Interviewer: An isoleucine on a strand of the target, a putative anti-sigma factor antagonist from Ilumatobacter, meets this nanobody through both backbone and side chain.

The target: MREPSGQLDLEIVVRGEIGHPRAELRVAGEFDRLQVGRFDKAATALSEAIEQLTVDLSRTTIIDSAALGSLVRLRHALDRRGCTLRVVVATPFQETVLRVSGLFDFLGVEVGDRP

The starting binder: QVQLQESGGGLVQAGGSLTLSCAVSGLTLSDYVLGWFRQAPGKEREFVAAIDIALDVTYYTDSVKGRFTISRDNAKNTVFLQMNSLKPEDTAVYYCAALRASRAGGIFDGVNYDYWGQGTQVTVSS

In silico complex, binder last:
Amino acid sequence: MREPSGQLDLEIVVRGEIGHPRAELRVAGEFDRLQVGRFDKAATALSEAIEQLTVDLSRTTIIDSAALGSLVRLRHALDRRGCTLRVVVATPFQETVLRVSGLFDFLGVEVGDRP
Amino acid sequence: QVQLQESGGGLVQAGGSLTLSCAVSGLTLSDYVLGWFRQAPGKEREFVAAIDIALDVTYYTDSVKGRFTISRDNAKNTVFLQMNSLKPEDTAVYYCAALRASRAGGIFDGVNYDYWGQGTQVTVSS
């Protein structure tokens, strides 16, 4: 049995009618350089068939520059396909990281309730 | 040569629990996404849950989120679907299916899955 400590947990919930699917990619734990590969592949698995992707960062404990780069790449990929990106944060730490990076408005960040 | 065998279906009262198992032979789990689909009488087959084994990423349809949990035991080459708080609308034949992970995308559409089990009946009575 392996205890995931300091790892990224990714969970995807799919909802919507045929023709207008939406997905929520929930990210928990440490979203950093070691984990961006997993995030990118999971997001790619979603990108072909959805009209809106919500990336929920409300349970993250670390968001570094590699993770921010991954979100920027995702935004550009979704824009090319006409898919709407929403990014949700909940804690002051998460909000501050996105504001200081200058990406808050670009990524369409929304501040949600506590997880 | 690839075989997927579901087990664990049955009759259960509303609010009850069941665990479905999918024993897999003839493939390496870590190369695949393993998914569960279900088909109720008179309805189209629908996506329920899936797990990308190598990435350890789980997927759920909204109607089962929080009630169903997909998991795996790599040593036994087996994937599980723990179903809690069952409702009559969960009544269906449940199918295990496998999709090669390198073909990213298409996880939610059953037509993209390469291998299928025979199905196991789950009946939830009120």

How do they fit together?

Designer: Every structure and binding effect here is computed, not measured. With each chain numbered sequentially, that isoleucine is Ile12. Binder Thr58, Tyr60 and Asp62 pair backbones with its strand, while CDR2 and CDR3 reach a neighbouring helix.

Interviewer: Binder Tyr59, in CDR2, rests against target Ile12. Is the binder worse after Y59K?

Designer: Yes, it is predicted to bind far worse. No reliable pose emerges, but a charged lysine probably suits this nonpolar spot less than a ring does.

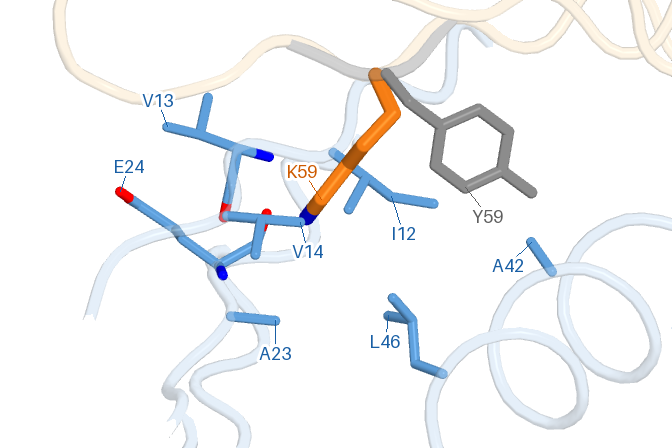
Y59K on the starting pose near target Ile12 and Leu46, with the old side chain gray, the new orange and target residues blue. Here and below, any dashes link polar atoms that lie close in one sampled model; the text follows the consensus of the predictions, so the two can differ.

Interviewer: Y59R+I107L replaces that tyrosine and CDR3's Ile107, which grazes target Ala45. Would binding get stronger?

Designer: No, predicted binding weakens sharply, leaving the pose uncertain. Charge beside target Ile12 may again be responsible, though two residues change.

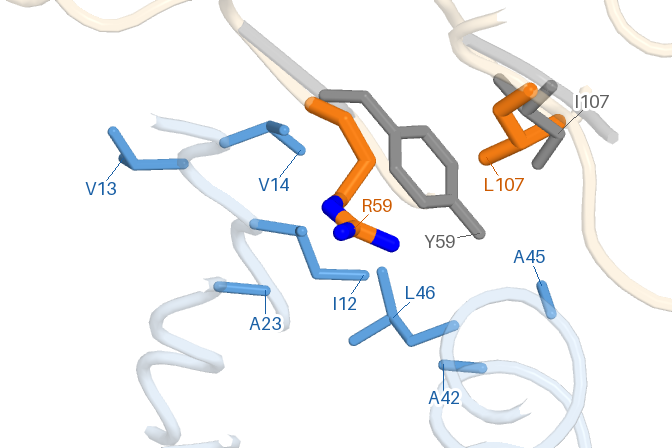
Y59R+I107L on the starting pose, near target Ile12 and Ala45.

Interviewer: Binder Phe108 lies against target Val14 and Leu46. Does I107Y+F108M, changing it and its neighbour, bind less well?

Designer: Yes, less well in the prediction, with no dependable pose. Added bulk at 107 or a flexible chain at 108 could disturb the fit.

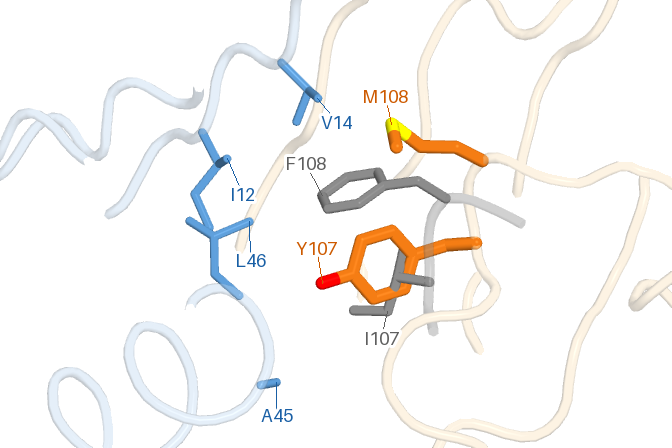
I107Y+F108M beside target Val14, Ala45 and Leu46.

Interviewer: F108I+Y113P changes that phenylalanine and CDR3's Tyr113, which has no lasting target contact. Is this a worse binder?

Designer: No, it is predicted to bind better and becomes the template, the design that later mutations build on. Ile108 keeps the contacts with target Val14 and Leu46, while Pro113 makes none. The branched chain may fit better, or proline may stiffen the loop.

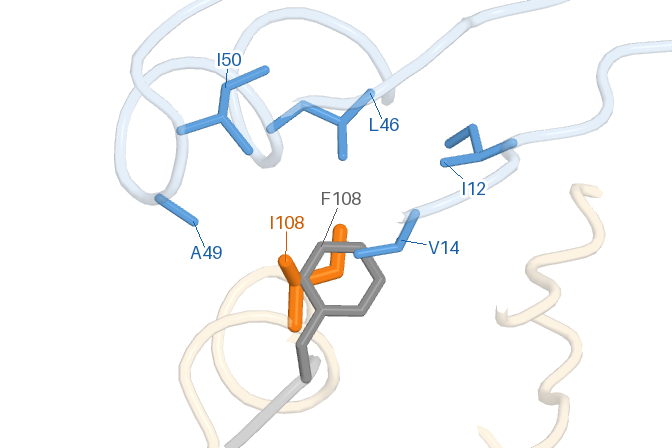
F108I beside target Val14 and Leu46.

Interviewer: In CDR2, Leu55 touches target Lys41 and hydrogen-bonds through its backbone to Arg38; Thr58 pairs with target Leu10 and Ile12. Would L55T+T58M strengthen binding?

Designer: No, computed binding falls steeply and the pose is unresolved. Shortening leucine may cost packing, and methionine favors strands less than threonine does.

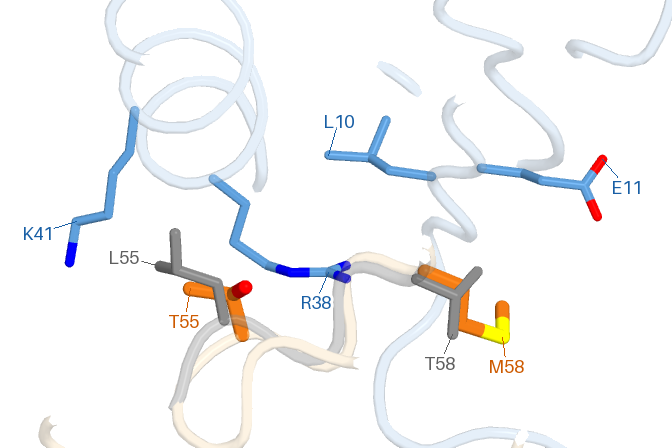
L55T+T58M near target Leu10, Arg38 and Lys41.

Interviewer: Binder Ile53, in CDR2, has no stable contact, and CDR3's Asp109 brushes target Ala49. Does I53W+D109Y bind less well than the template?

Designer: No, it is predicted to bind far better, and both mutations stay. Tyr109 lies against target Ala49 and hydrogen-bonds to its backbone, while binder framework Phe47 gains contact with target Val14. Trp53 makes no steady contact but could act indirectly, so neither earns sole credit.

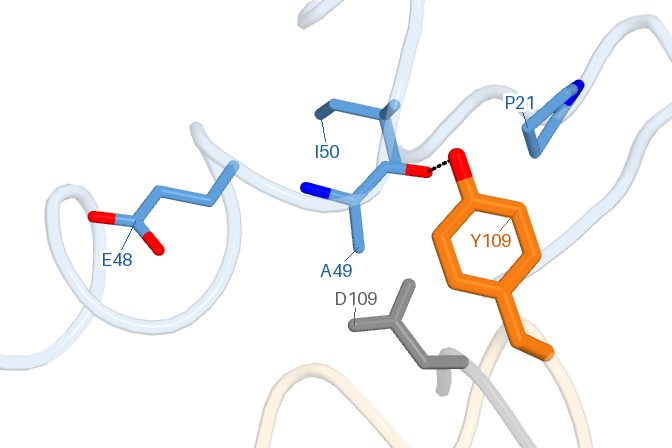
D109Y beside target Glu48 and Ala49.

Interviewer: Binder Val57 nestles among target Leu10, Ile12 and Ala42, and CDR3's Ala104 skims target Ala45. Is the binder worse after V57S+A104P?

Designer: Yes, far worse as modelled, without a trustworthy pose. Serine may be too polar for that hydrophobic patch, or proline may distort CDR3.

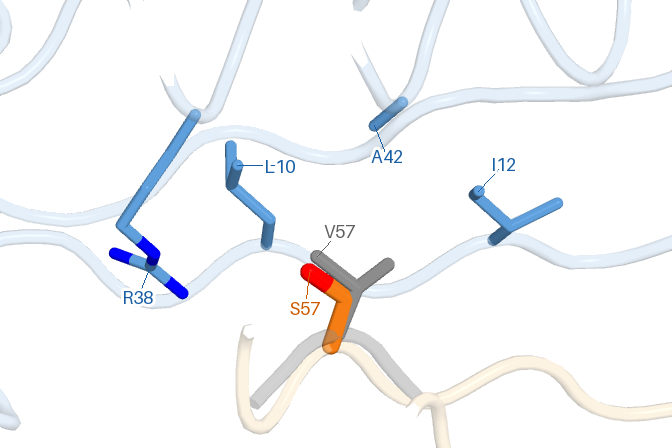
V57S on the template's pose, near target Leu10, Ile12 and Ala42.

Interviewer: CDR1's Leu29 makes no consistent target contact. With L29I, would binding get stronger?

Designer: No, predicted binding stays about the same, so the template stands. Ile29 also stays off the interface. Binder Lys65 gains a salt bridge to target Glu11, without evident benefit.

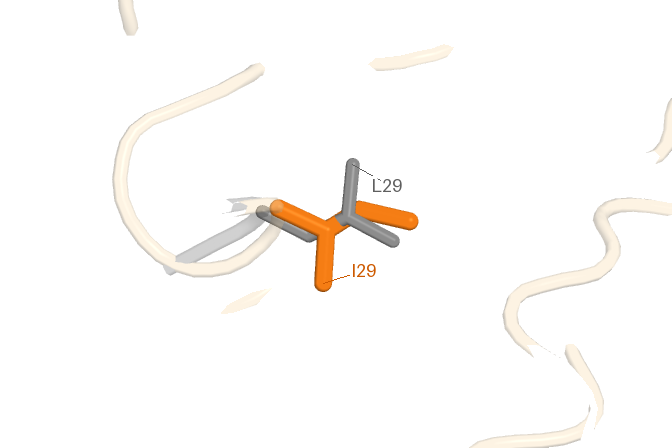
L29I, with no target residue close enough to draw.

Interviewer: Val33, also in CDR1, likewise lacks steady contact. Does V33L bind less well?

Designer: No, it is predicted to bind better and joins the template. Leu33 doesn't engage the target, but binder Tyr59 and Ile107 now reach target Leu46. The larger side chain may reposition the loops.

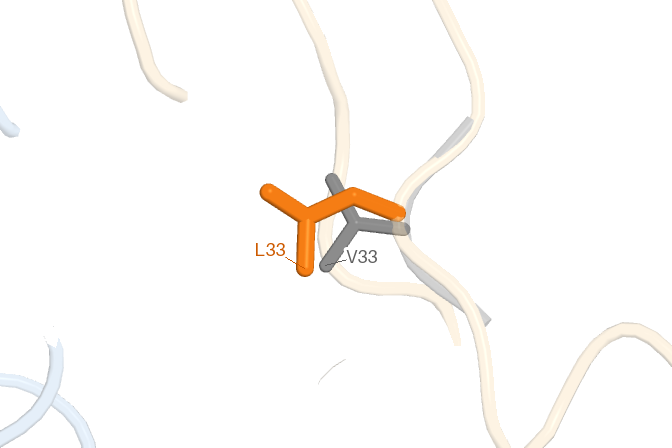
V33L, with no target residue within drawing range.

Interviewer: So binder Tyr59 spans target Ile12 and Leu46, sharing the latter with binder Ile107. Is the binder worse after Y59L+I107V?

Designer: Yes, predicted binding is much poorer, and no pose settles. Both replacements are hydrophobic but smaller, so reach and shape probably matter.

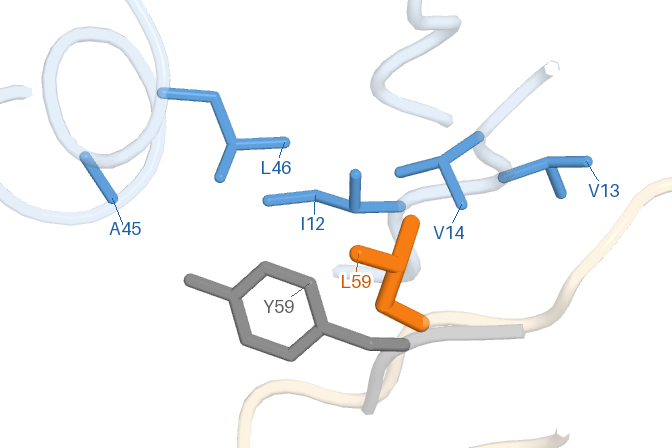
Y59L on the template's pose, near target Ile12 and Leu46.

Interviewer: Y59F+I108V alters the same tyrosine and binder Ile108, now against target Leu46 and Ala49. Would binding strengthen?

Designer: No, it is expected to weaken greatly, with the contacts uncertain. The ring survives, so the loss may come from the missing hydroxyl, the shorter valine or both.

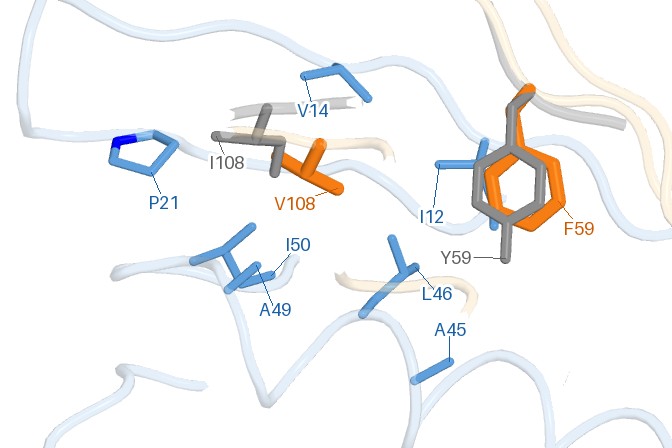
Y59F+I108V near target Ile12, Leu46 and Ala49.

Interviewer: Does Y59G, which removes that tyrosine's side chain, bind less well?

Designer: Yes, far less well by prediction, and it cannot be placed reliably. Glycine presumably leaves target Ile12 and Leu46 uncovered and loosens the binder's strand.

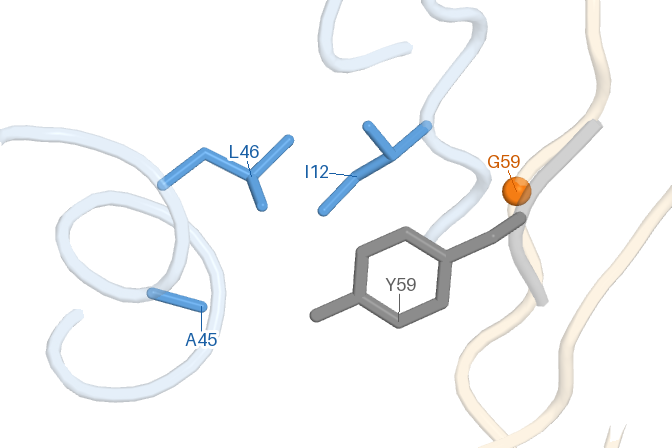
Y59G on the template's pose, near target Ile12 and Leu46.

Interviewer: Binder Tyr109 covers target Ala49 and now hydrogen-bonds to the backbone of target Glu48. Is the binder worse after Y109G?

Designer: No, predicted binding is about the same, and the template stays. Gly109 loses both contacts, so they seem dispensable. The earlier gain may instead reflect Trp53, or removal of an aspartate near acidic Glu48.

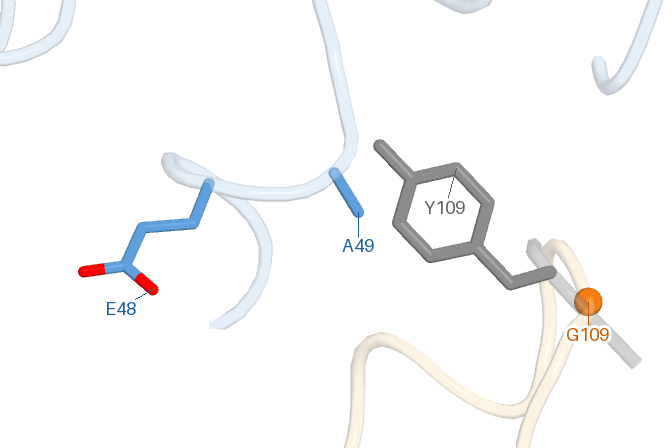
Y109G beside target Glu48 and Ala49.

Interviewer: If the binder carried Y109H instead, would binding get stronger?

Designer: No, computed binding hardly moves, and tyrosine remains. Histidine touches target Ala49 without the hydrogen bond, again suggesting that bond adds little.

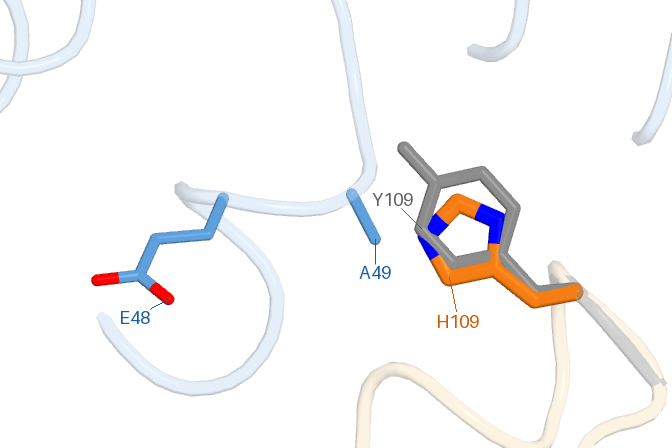
Y109H beside target Glu48 and Ala49.

Interviewer: Binder Leu55 leans on target Arg38 and Lys41, its backbone bonded to the arginine. Does L55W bind less well?

Designer: Yes, the predicted loss is large. Trp55 keeps the same contacts, so they don't explain it. Its bulk may sit awkwardly against the helix.

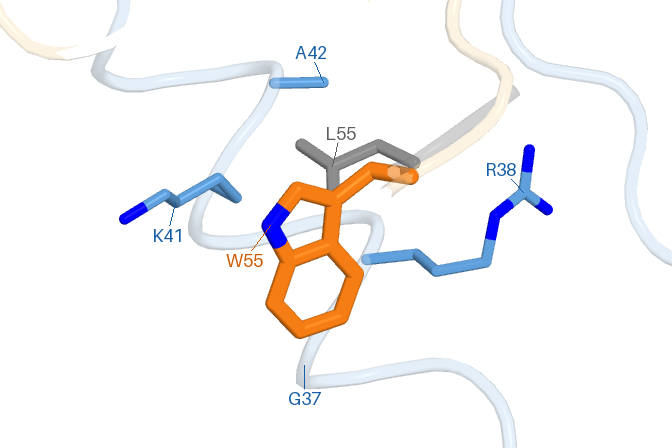
L55W beside target Arg38 and Lys41.

Interviewer: S30R+Y109R changes CDR1's Ser30, which has no steady contact, and the tyrosine over target Ala49. Is this a worse binder?

Designer: Yes, far worse in the prediction, with no credible pose. Position 109 tolerates other changes, so arginine's length or charge, at either site, may be the trouble.

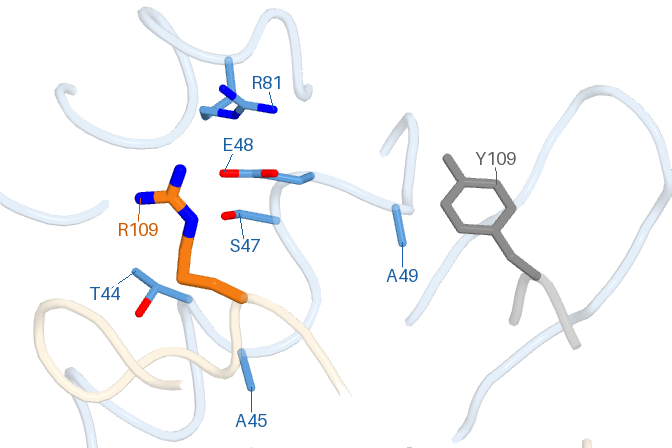
Y109R on the template's pose, near target Glu48, Ala49 and Arg81.

Interviewer: I107L+Y109S replaces binder side chains touching target Leu46 and Ala49. Would binding get stronger?

Designer: No, modelled binding stays about level, and neither is kept. Neither new residue holds a steady contact, which suggests both positions are secondary.

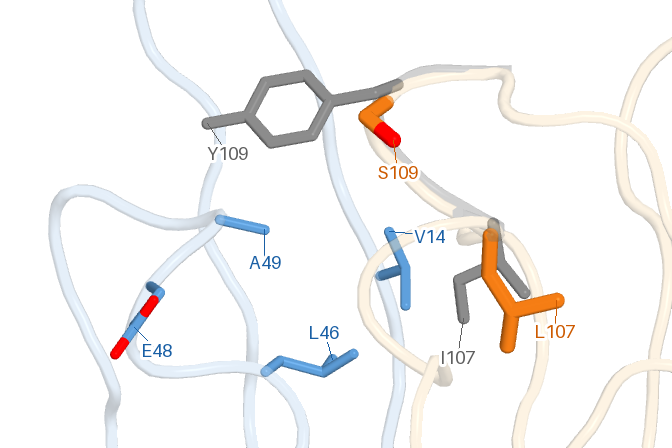
I107L+Y109S near target Leu46, Glu48 and Ala49.

Interviewer: Binder Asp56 bonds through its backbone to target Arg38, and CDR3's Gly105 lightly meets target Ala45, Leu46 and Ala49. Does D56G+G105T bind less well?

Designer: Yes, it is predicted to bind much less well. Gly56 loses the bond and only grazes target Leu10 and Arg38. Thr105 meets target Ala49, but binder Ile108 loses that residue, and binder Tyr59 and Ile107 lose target Leu46. Threonine may wedge CDR3 away, or glycine may slacken CDR2.

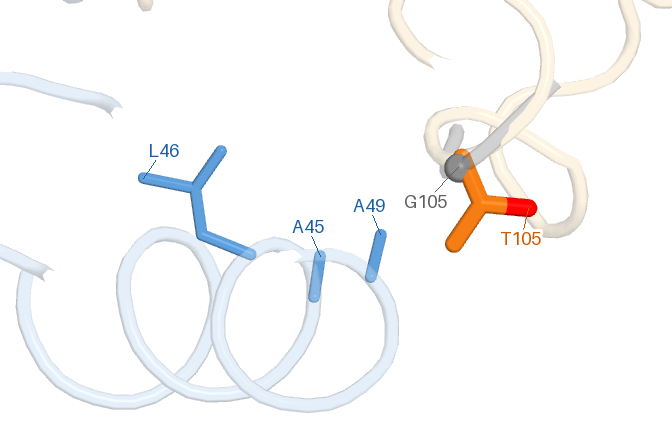
G105T beside target Ala45, Leu46 and Ala49.

Interviewer: Which design comes out best?

Designer: The one carrying V33L+I53W+F108I+D109Y+Y113P. It has a confidently modelled interface and far better predicted binding than the start.

Its sequence: QVQLQESGGGLVQAGGSLTLSCAVSGLTLSDYLLGWFRQAPGKEREFVAAIDWALDVTYYTDSVKGRFTISRDNAKNTVFLQMNSLKPEDTAVYYCAALRASRAGGIIYGVNPDYWGQGTQVTVSS

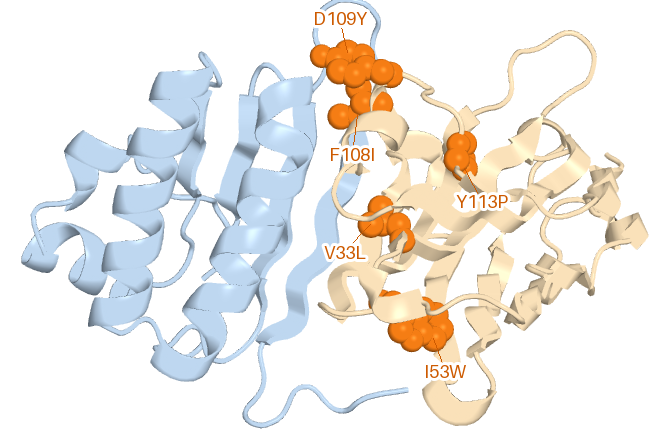
The whole final complex, with the target pale blue, the binder pale orange and side chains that differ from the start as orange spheres.

Interviewer: What does this target want from a binder?

Designer: The predictions favor a paired strand flanked by hydrophobic packing. Binder Thr58, Tyr60 and Asp62 bond to the backbone of target Leu10, Ile12 and Val14, and Asp62 forms a salt bridge with target Arg15. Alongside, they favor tyrosine at binder position 59, covering target Ile12 and Leu46, and leucine at 55, against target Arg38 and Lys41. Valine at 57 and isoleucine at 108 complete the packing, though their evidence comes from paired mutations. Leucine at 33 seems to help from behind, and 109 accepts several neutral residues.

They disfavor positive charge or a smaller side chain at 59 and a bulky ring at 55. Less certainly, they argue against a polar residue at 57, glycine at 56 and added bulk at 105.